The target was the endoribonuclease YbeY from the PVC group.

Target sequence: MTITLLNQQTNHPLNPEKIQKLAEWLAERLEPRTSNPWNEVCVVLTDDEGIVPANKEYFGKERPTDVISFRYDPVPGEDEGYTGDLIVNVDRAVQRGSEEKGADYELALYIAHGFDHLSGAEDDTPEKKKAMLDTETAWLEEIGTEALSNLFE

Starting minibinder sequence: RRVRDPDAFLERLIEILRALGVEGLAEQVERILEIARSRNAILTVDIEEDPDSDSDDDVVRWHIEAVDPDGRRWTLDVGIRSR

All structures and effects on binding described here were computed, and none was tested experimentally.

The first round made R83K in the starting design, which served as the initial template. The binder's last residue, R83, formed backbone hydrogen bonds with target T65, D66 and V67, made a salt bridge with D66 and rested on H113. The binder bearing R83K was predicted to perform like the template, and the mutation was dropped. Lysine kept everything but the salt bridge, suggesting that this charge pair mattered little.

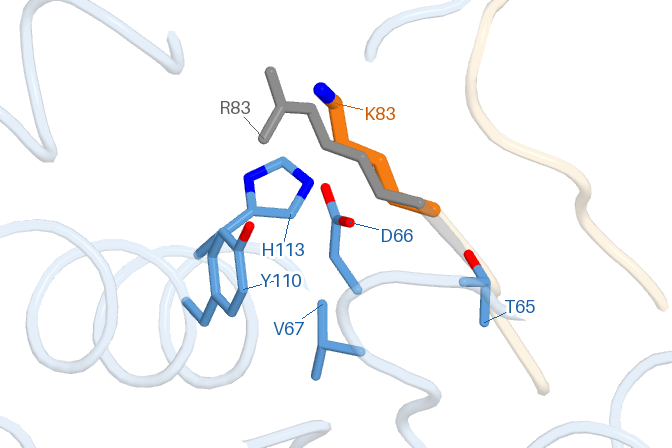
R83K near target T65, D66, V67 and H113, with the old side chain in gray, the new one in orange and target residues in blue. Each close-up shows one of several predicted models, with close polar atoms joined by dashes; the discussion ignores those that don't recur across predictions.

Round two combined L13M and R81P. In the binder's first helix, L13 lay against target Y58; in its third strand, R81 paired backbones with target S69, hydrogen-bonded to H117 and formed a salt bridge with E122. Relative to the template, the pair did not appreciably alter the modeled association and was set aside. M13 touched target E57 and Y58. P81 lost arginine's polar side-chain contacts but still met H117 and bonded to the S69 backbone, which may have sufficed.

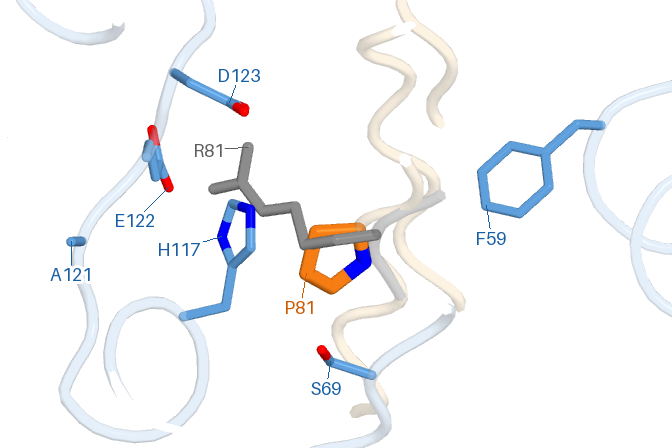
R81P beside target S69, H117, E122 and D123.

Round three introduced S53P, at a loop position with no steady target contact, and V60M, where the binder's second strand touched target F59. The resulting binder was expected to bind more avidly and became the template. M60 reached target Y58 as well as F59, while P53 made no lasting contact and nearby binder residues lost some contacts with target K61 and K129. Either broader packing or a stiffer loop could have helped.

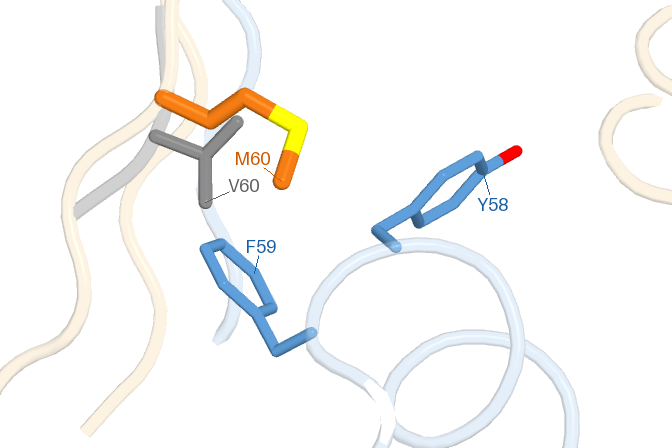
V60M with target Y58 and F59.

Round four paired I32V in the second helix with L76M in the third strand. Binder I32 only grazed target V75, whereas L76 sat against target Y72. This binder underperformed the template in the prediction and was discarded. V32 still grazed V75, but M76 left Y72 and merely brushed target D73. Losing leucine's fit against the aromatic ring was a plausible cause, though neither mutation was tried alone.

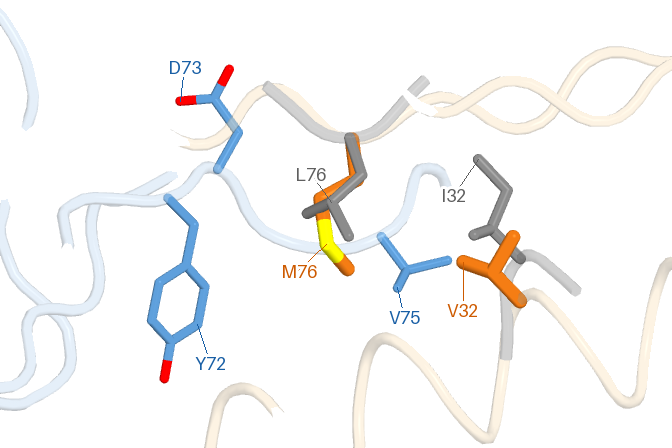
L76M and I32V near target Y72, D73 and V75.

In round five, L20T changed a first-helix residue that touched target A54, and I80W changed a third-strand residue lying against target F59 and F70. Together they greatly weakened the predicted association, and the template stood. T20 made only glancing contacts, while W80 met F59 and I68 of the target but no longer F70. A small polar residue may have given up useful packing, the bulky indole may have fitted poorly, or both.

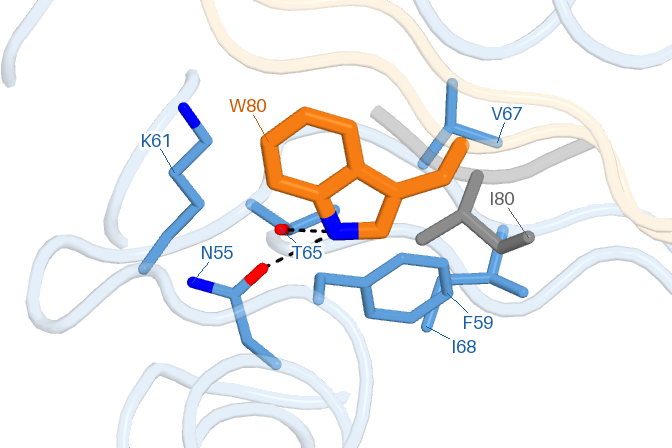
I80W among target N55, F59, K61 and I68, with the old binder laid onto the new pose.

Round six made the loop mutations V22K and D56E. Binder V22 nestled against target D85 and I87, and binder D56 formed a salt bridge with target K129. The variant was expected to bind less avidly than the template and was not kept. K22 formed salt bridges with target E40 and D85 but left I87, and E56 had no steady partner. Binder I16, L17 and L20 also lost packing, so the new charge pairs perhaps came at the expense of hydrophobic contact.

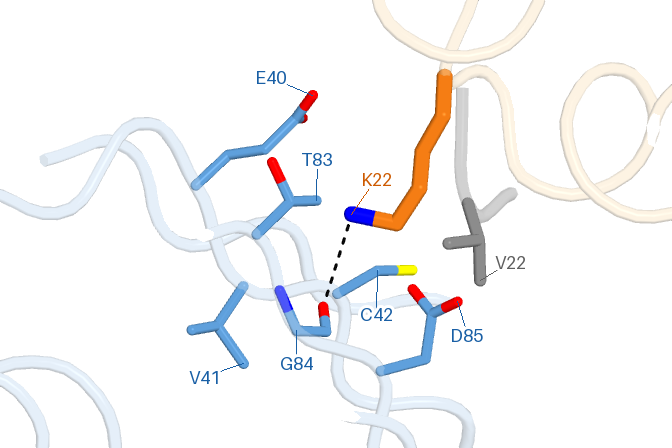
V22K near target E40, T83, G84 and D85, with the old binder superimposed on the new pose.

Round seven tried I80V and R83G, shortening the binder side chains that met target F59 and F70, and target D66 and H113, respectively. The binder bearing both was computed to perform like the template, which stayed in place. V80 still reached both phenylalanines, and G83 retained backbone bonds to target T65 and V67. As with lysine earlier, the terminal arginine side chain appeared dispensable.

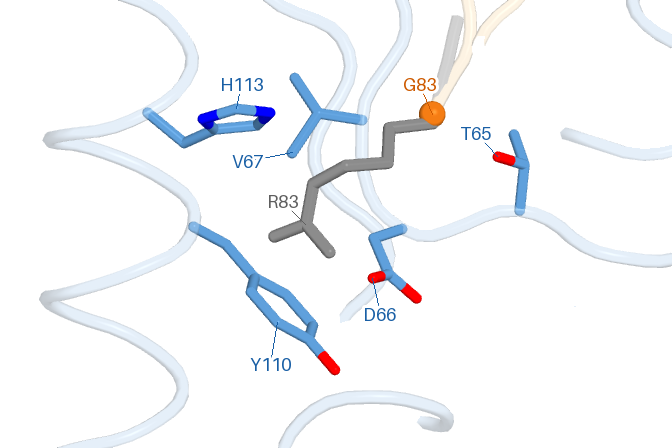
R83G alongside target T65, D66, V67 and H113.

Round eight made R31K in the second helix, where the binder's arginine leaned on target E78 and formed a salt bridge with it. The mutation left the predicted association essentially unaltered and was not retained. Lysine lost the packing but preserved the salt bridge, as one might expect of an exchange between long, positively charged residues.

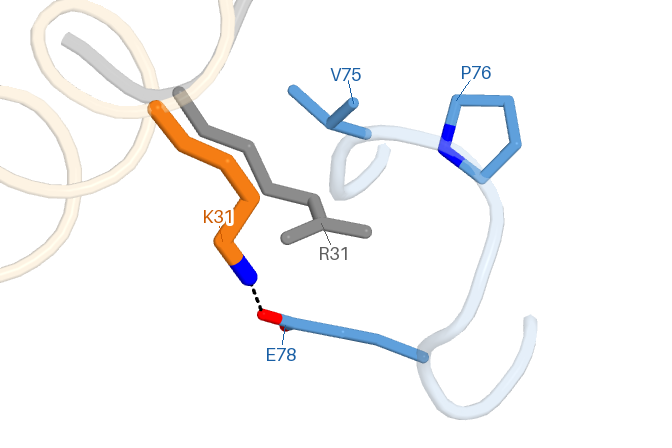
R31K with target V75, P76 and E78.

Round nine placed A19L and L20F in the first helix. Binder A19 scarcely reached target Q8, and L20 rested on target A54. The new binder was expected to bind less avidly, so the template remained. L19 stayed marginal and F20 touched target G50 and A54, while binder M60 lost its contact with target Y58. The added bulk may have disturbed neighboring packing, although the contacts offered no clear explanation.

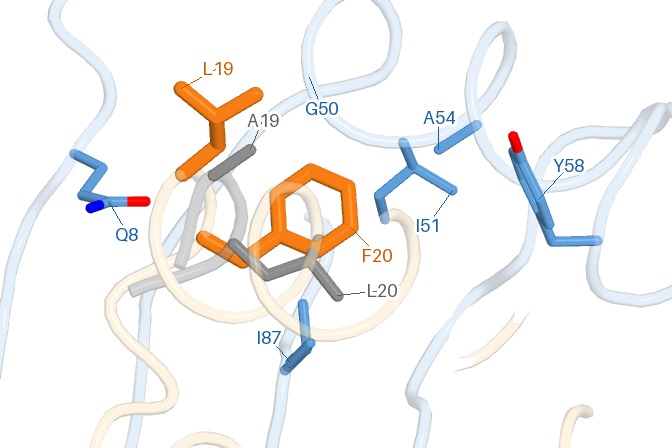
L20F and A19L near target Q8, G50, A54 and Y58.

Round ten took D56E alone, changing the binder aspartate that paired with target K129. This binder was predicted to perform like the template and was not adopted. E56 only skimmed target R63, but binder D57 took up a salt bridge with K129, apparently compensating. Because D56E was tolerated in the same template, V22K was the likely source of the loss in round six.

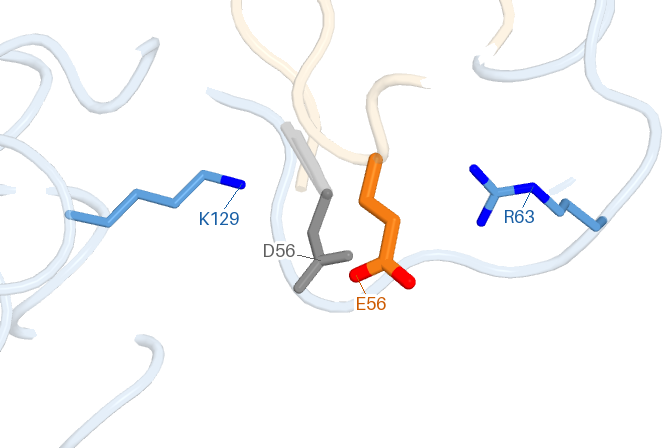
D56E with target R63 and K129.

Round eleven introduced Q28R in the second helix. Binder Q28 lay against target Y72, P74 and V75 and hydrogen-bonded to the V75 backbone. Relative to the template, the modeled association was about the same, and glutamine stayed. Arginine still touched Y72 and V75, but exchanged the hydrogen bond and the P74 contact for a salt bridge with target E78, seemingly an even trade.

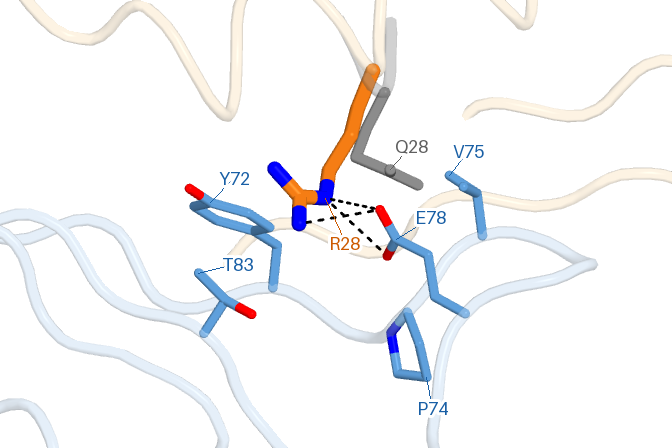
Q28R among target Y72, P74, V75 and E78.

Round twelve combined M60V with G79E. Binder M60 covered target Y58 and F59, while G79 in the third strand paired backbones with target R71. This binder was expected to bind far more avidly and became the template. V60 touched only F59, and E79 kept the backbone bond despite lying near the like-charged target E122. Elsewhere, binder V22 gained contact with target F70, and the backbones of binder G24 and L25 bonded to target D85, while some first-helix packing was lost. Replacing a flexible glycine may have steadied the strand and reseated the binder, but G79E was never tested apart from the return to valine.

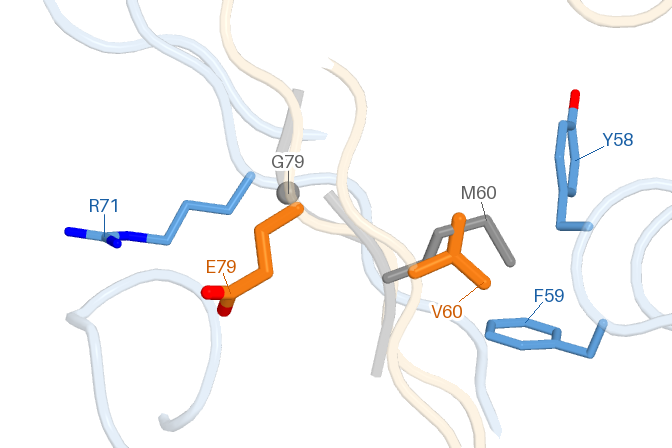
G79E and M60V with target Y58, F59 and R71.

Round thirteen made L13Q, at the first-helix leucine that leaned on target Y58. The binder bearing L13Q outperformed the template in the prediction and replaced it. Q13 hydrogen-bonded to target E57 and Y58, and binder L17 regained target F70, although binder S82 lost its bonds to target N55 and T65. An amide can satisfy polar groups that neither leucine nor the earlier methionine could, which probably suited this site.

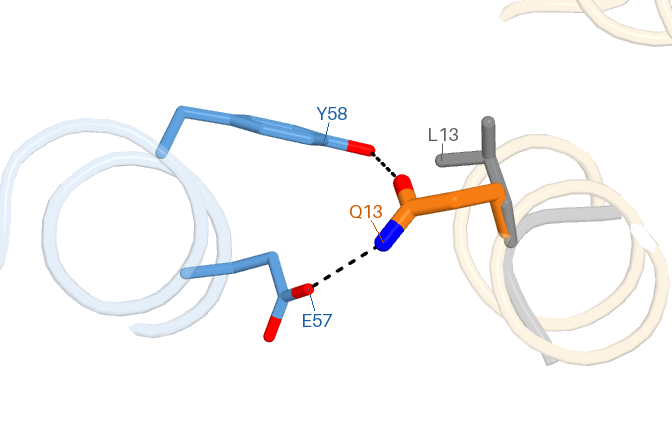
L13Q beside target E57 and Y58.

Round fourteen tested W74F in the third strand, where the binder's tryptophan rested on target V75. The mutation made no clear difference to the computed association and was left behind. The smaller ring only brushed target P76, suggesting that tryptophan's contact with V75 had contributed little.

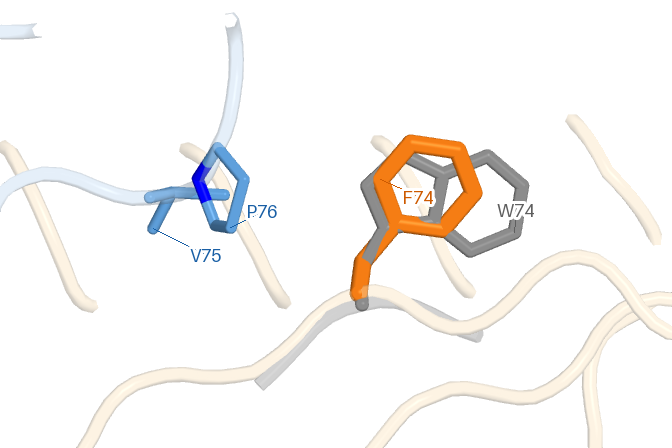
W74F near target V75 and P76.

Round fifteen brought R12V and L17Y into the first helix. Binder R12 formed a salt bridge with target E57, and L17 touched target F70. The variant was expected to bind less avidly than the template and was rejected. V12 had no steady contact, and Y17 lay against target Y58 instead of F70. The missing salt bridge or the larger aromatic side chain could each have been responsible.

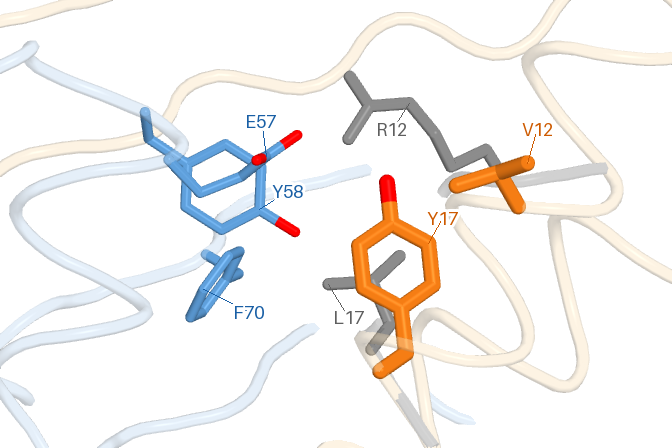
L17Y and R12V with target E57, Y58 and F70.

Round sixteen made D7E in the first helix and T44S in the first strand, at binder positions without steady target contacts. The binder bearing them was predicted to match the template, which was retained. Neither new residue engaged the target, so these conservative changes probably left the interface undisturbed.

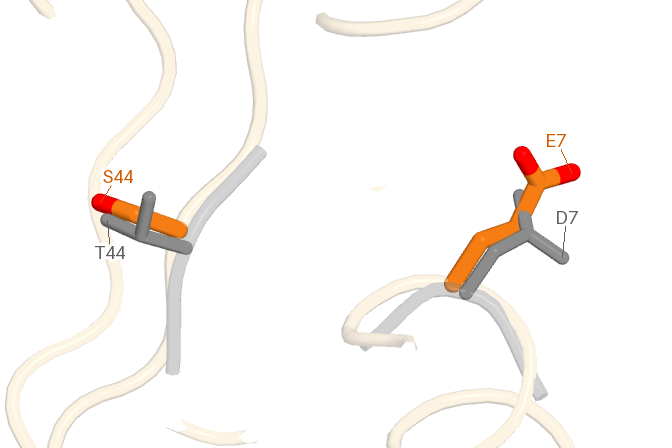
D7E and T44S, with no target residue close enough to be drawn.

Round seventeen paired L25M with S55Y. Binder L25, in the second helix, lay against target F70 and Y72 and bonded through its backbone to Y72 and D85; the binder's loop residue S55 grazed target K61 and K129. The modeled association was little changed, and neither mutation was kept. M25 reproduced leucine's contacts, which likely explained the tolerance. Y55 settled on K129 and binder S82 regained its hydrogen bonds, without evident net benefit.

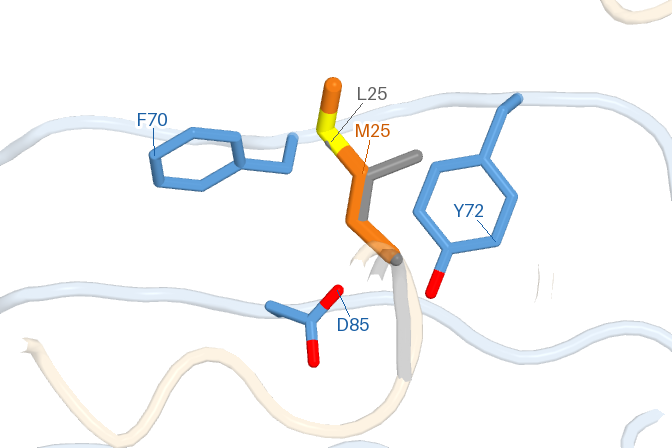
L25M with target F70, Y72 and D85.

Round eighteen tried L25F and V60I, enlarging the binder residues that touched target F70 and Y72, and target F59, respectively. This binder was expected to bind about as avidly as the template and did not displace it. F25 preserved leucine's contacts, and I60 reached target Y58 as well as F59. Both positions seemed to accept several hydrophobic shapes, with no clear reward for size.

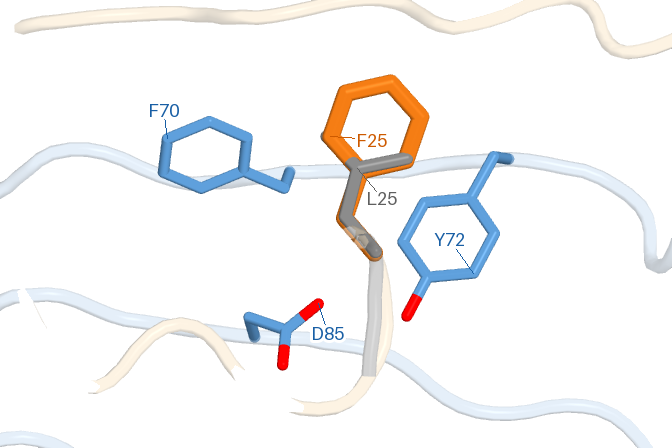
L25F beside target F70, Y72 and D85.

The best design overall was therefore the template from round thirteen. It carried L13Q, S53P and G79E and was predicted to bind far better than the starting design.

Final sequence: RRVRDPDAFLERQIEILRALGVEGLAEQVERILEIARSRNAILTVDIEEDPDPDSDDDVVRWHIEAVDPDGRRWTLDVEIRSR

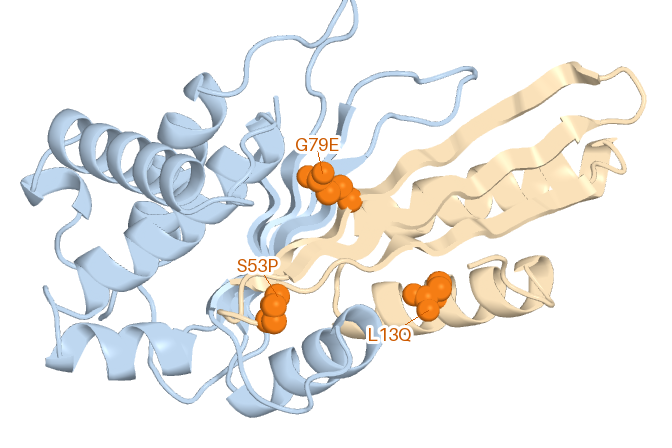
The whole final complex, with the target in pale blue, the binder in pale orange and side chains that differ from the start as orange spheres.

Taken together, the predictions favored a binder whose third strand, through positions 79, 81 and 83, made backbone hydrogen bonds along the target stretch from T65 to R71. The arginine side chains at 81 and 83 were replaceable. The highest-ranked designs had glutamate rather than glycine at 79 and proline at 53, though each arrived with a change at 60. On the first helix, the predictions preferred glutamine at 13, able to hydrogen-bond to target E57 and Y58, with binder R12 retained beside it for a salt bridge to E57.

The favored designs also covered the target's hydrophobic surface with mostly medium-sized aliphatic side chains: binder L17, L20 and V22 around target A54, F70 and I87, binder L25 and L76 on target Y72, and binder V60 and I80 on target F59. Positions 25 and 60 tolerated other hydrophobic residues, and 80 accepted valine. The predictions argued against lysine at 22, despite its new salt bridges, and against the pairs I32V with L76M, A19L with L20F, R12V with L17Y and, most strongly, L20T with I80W.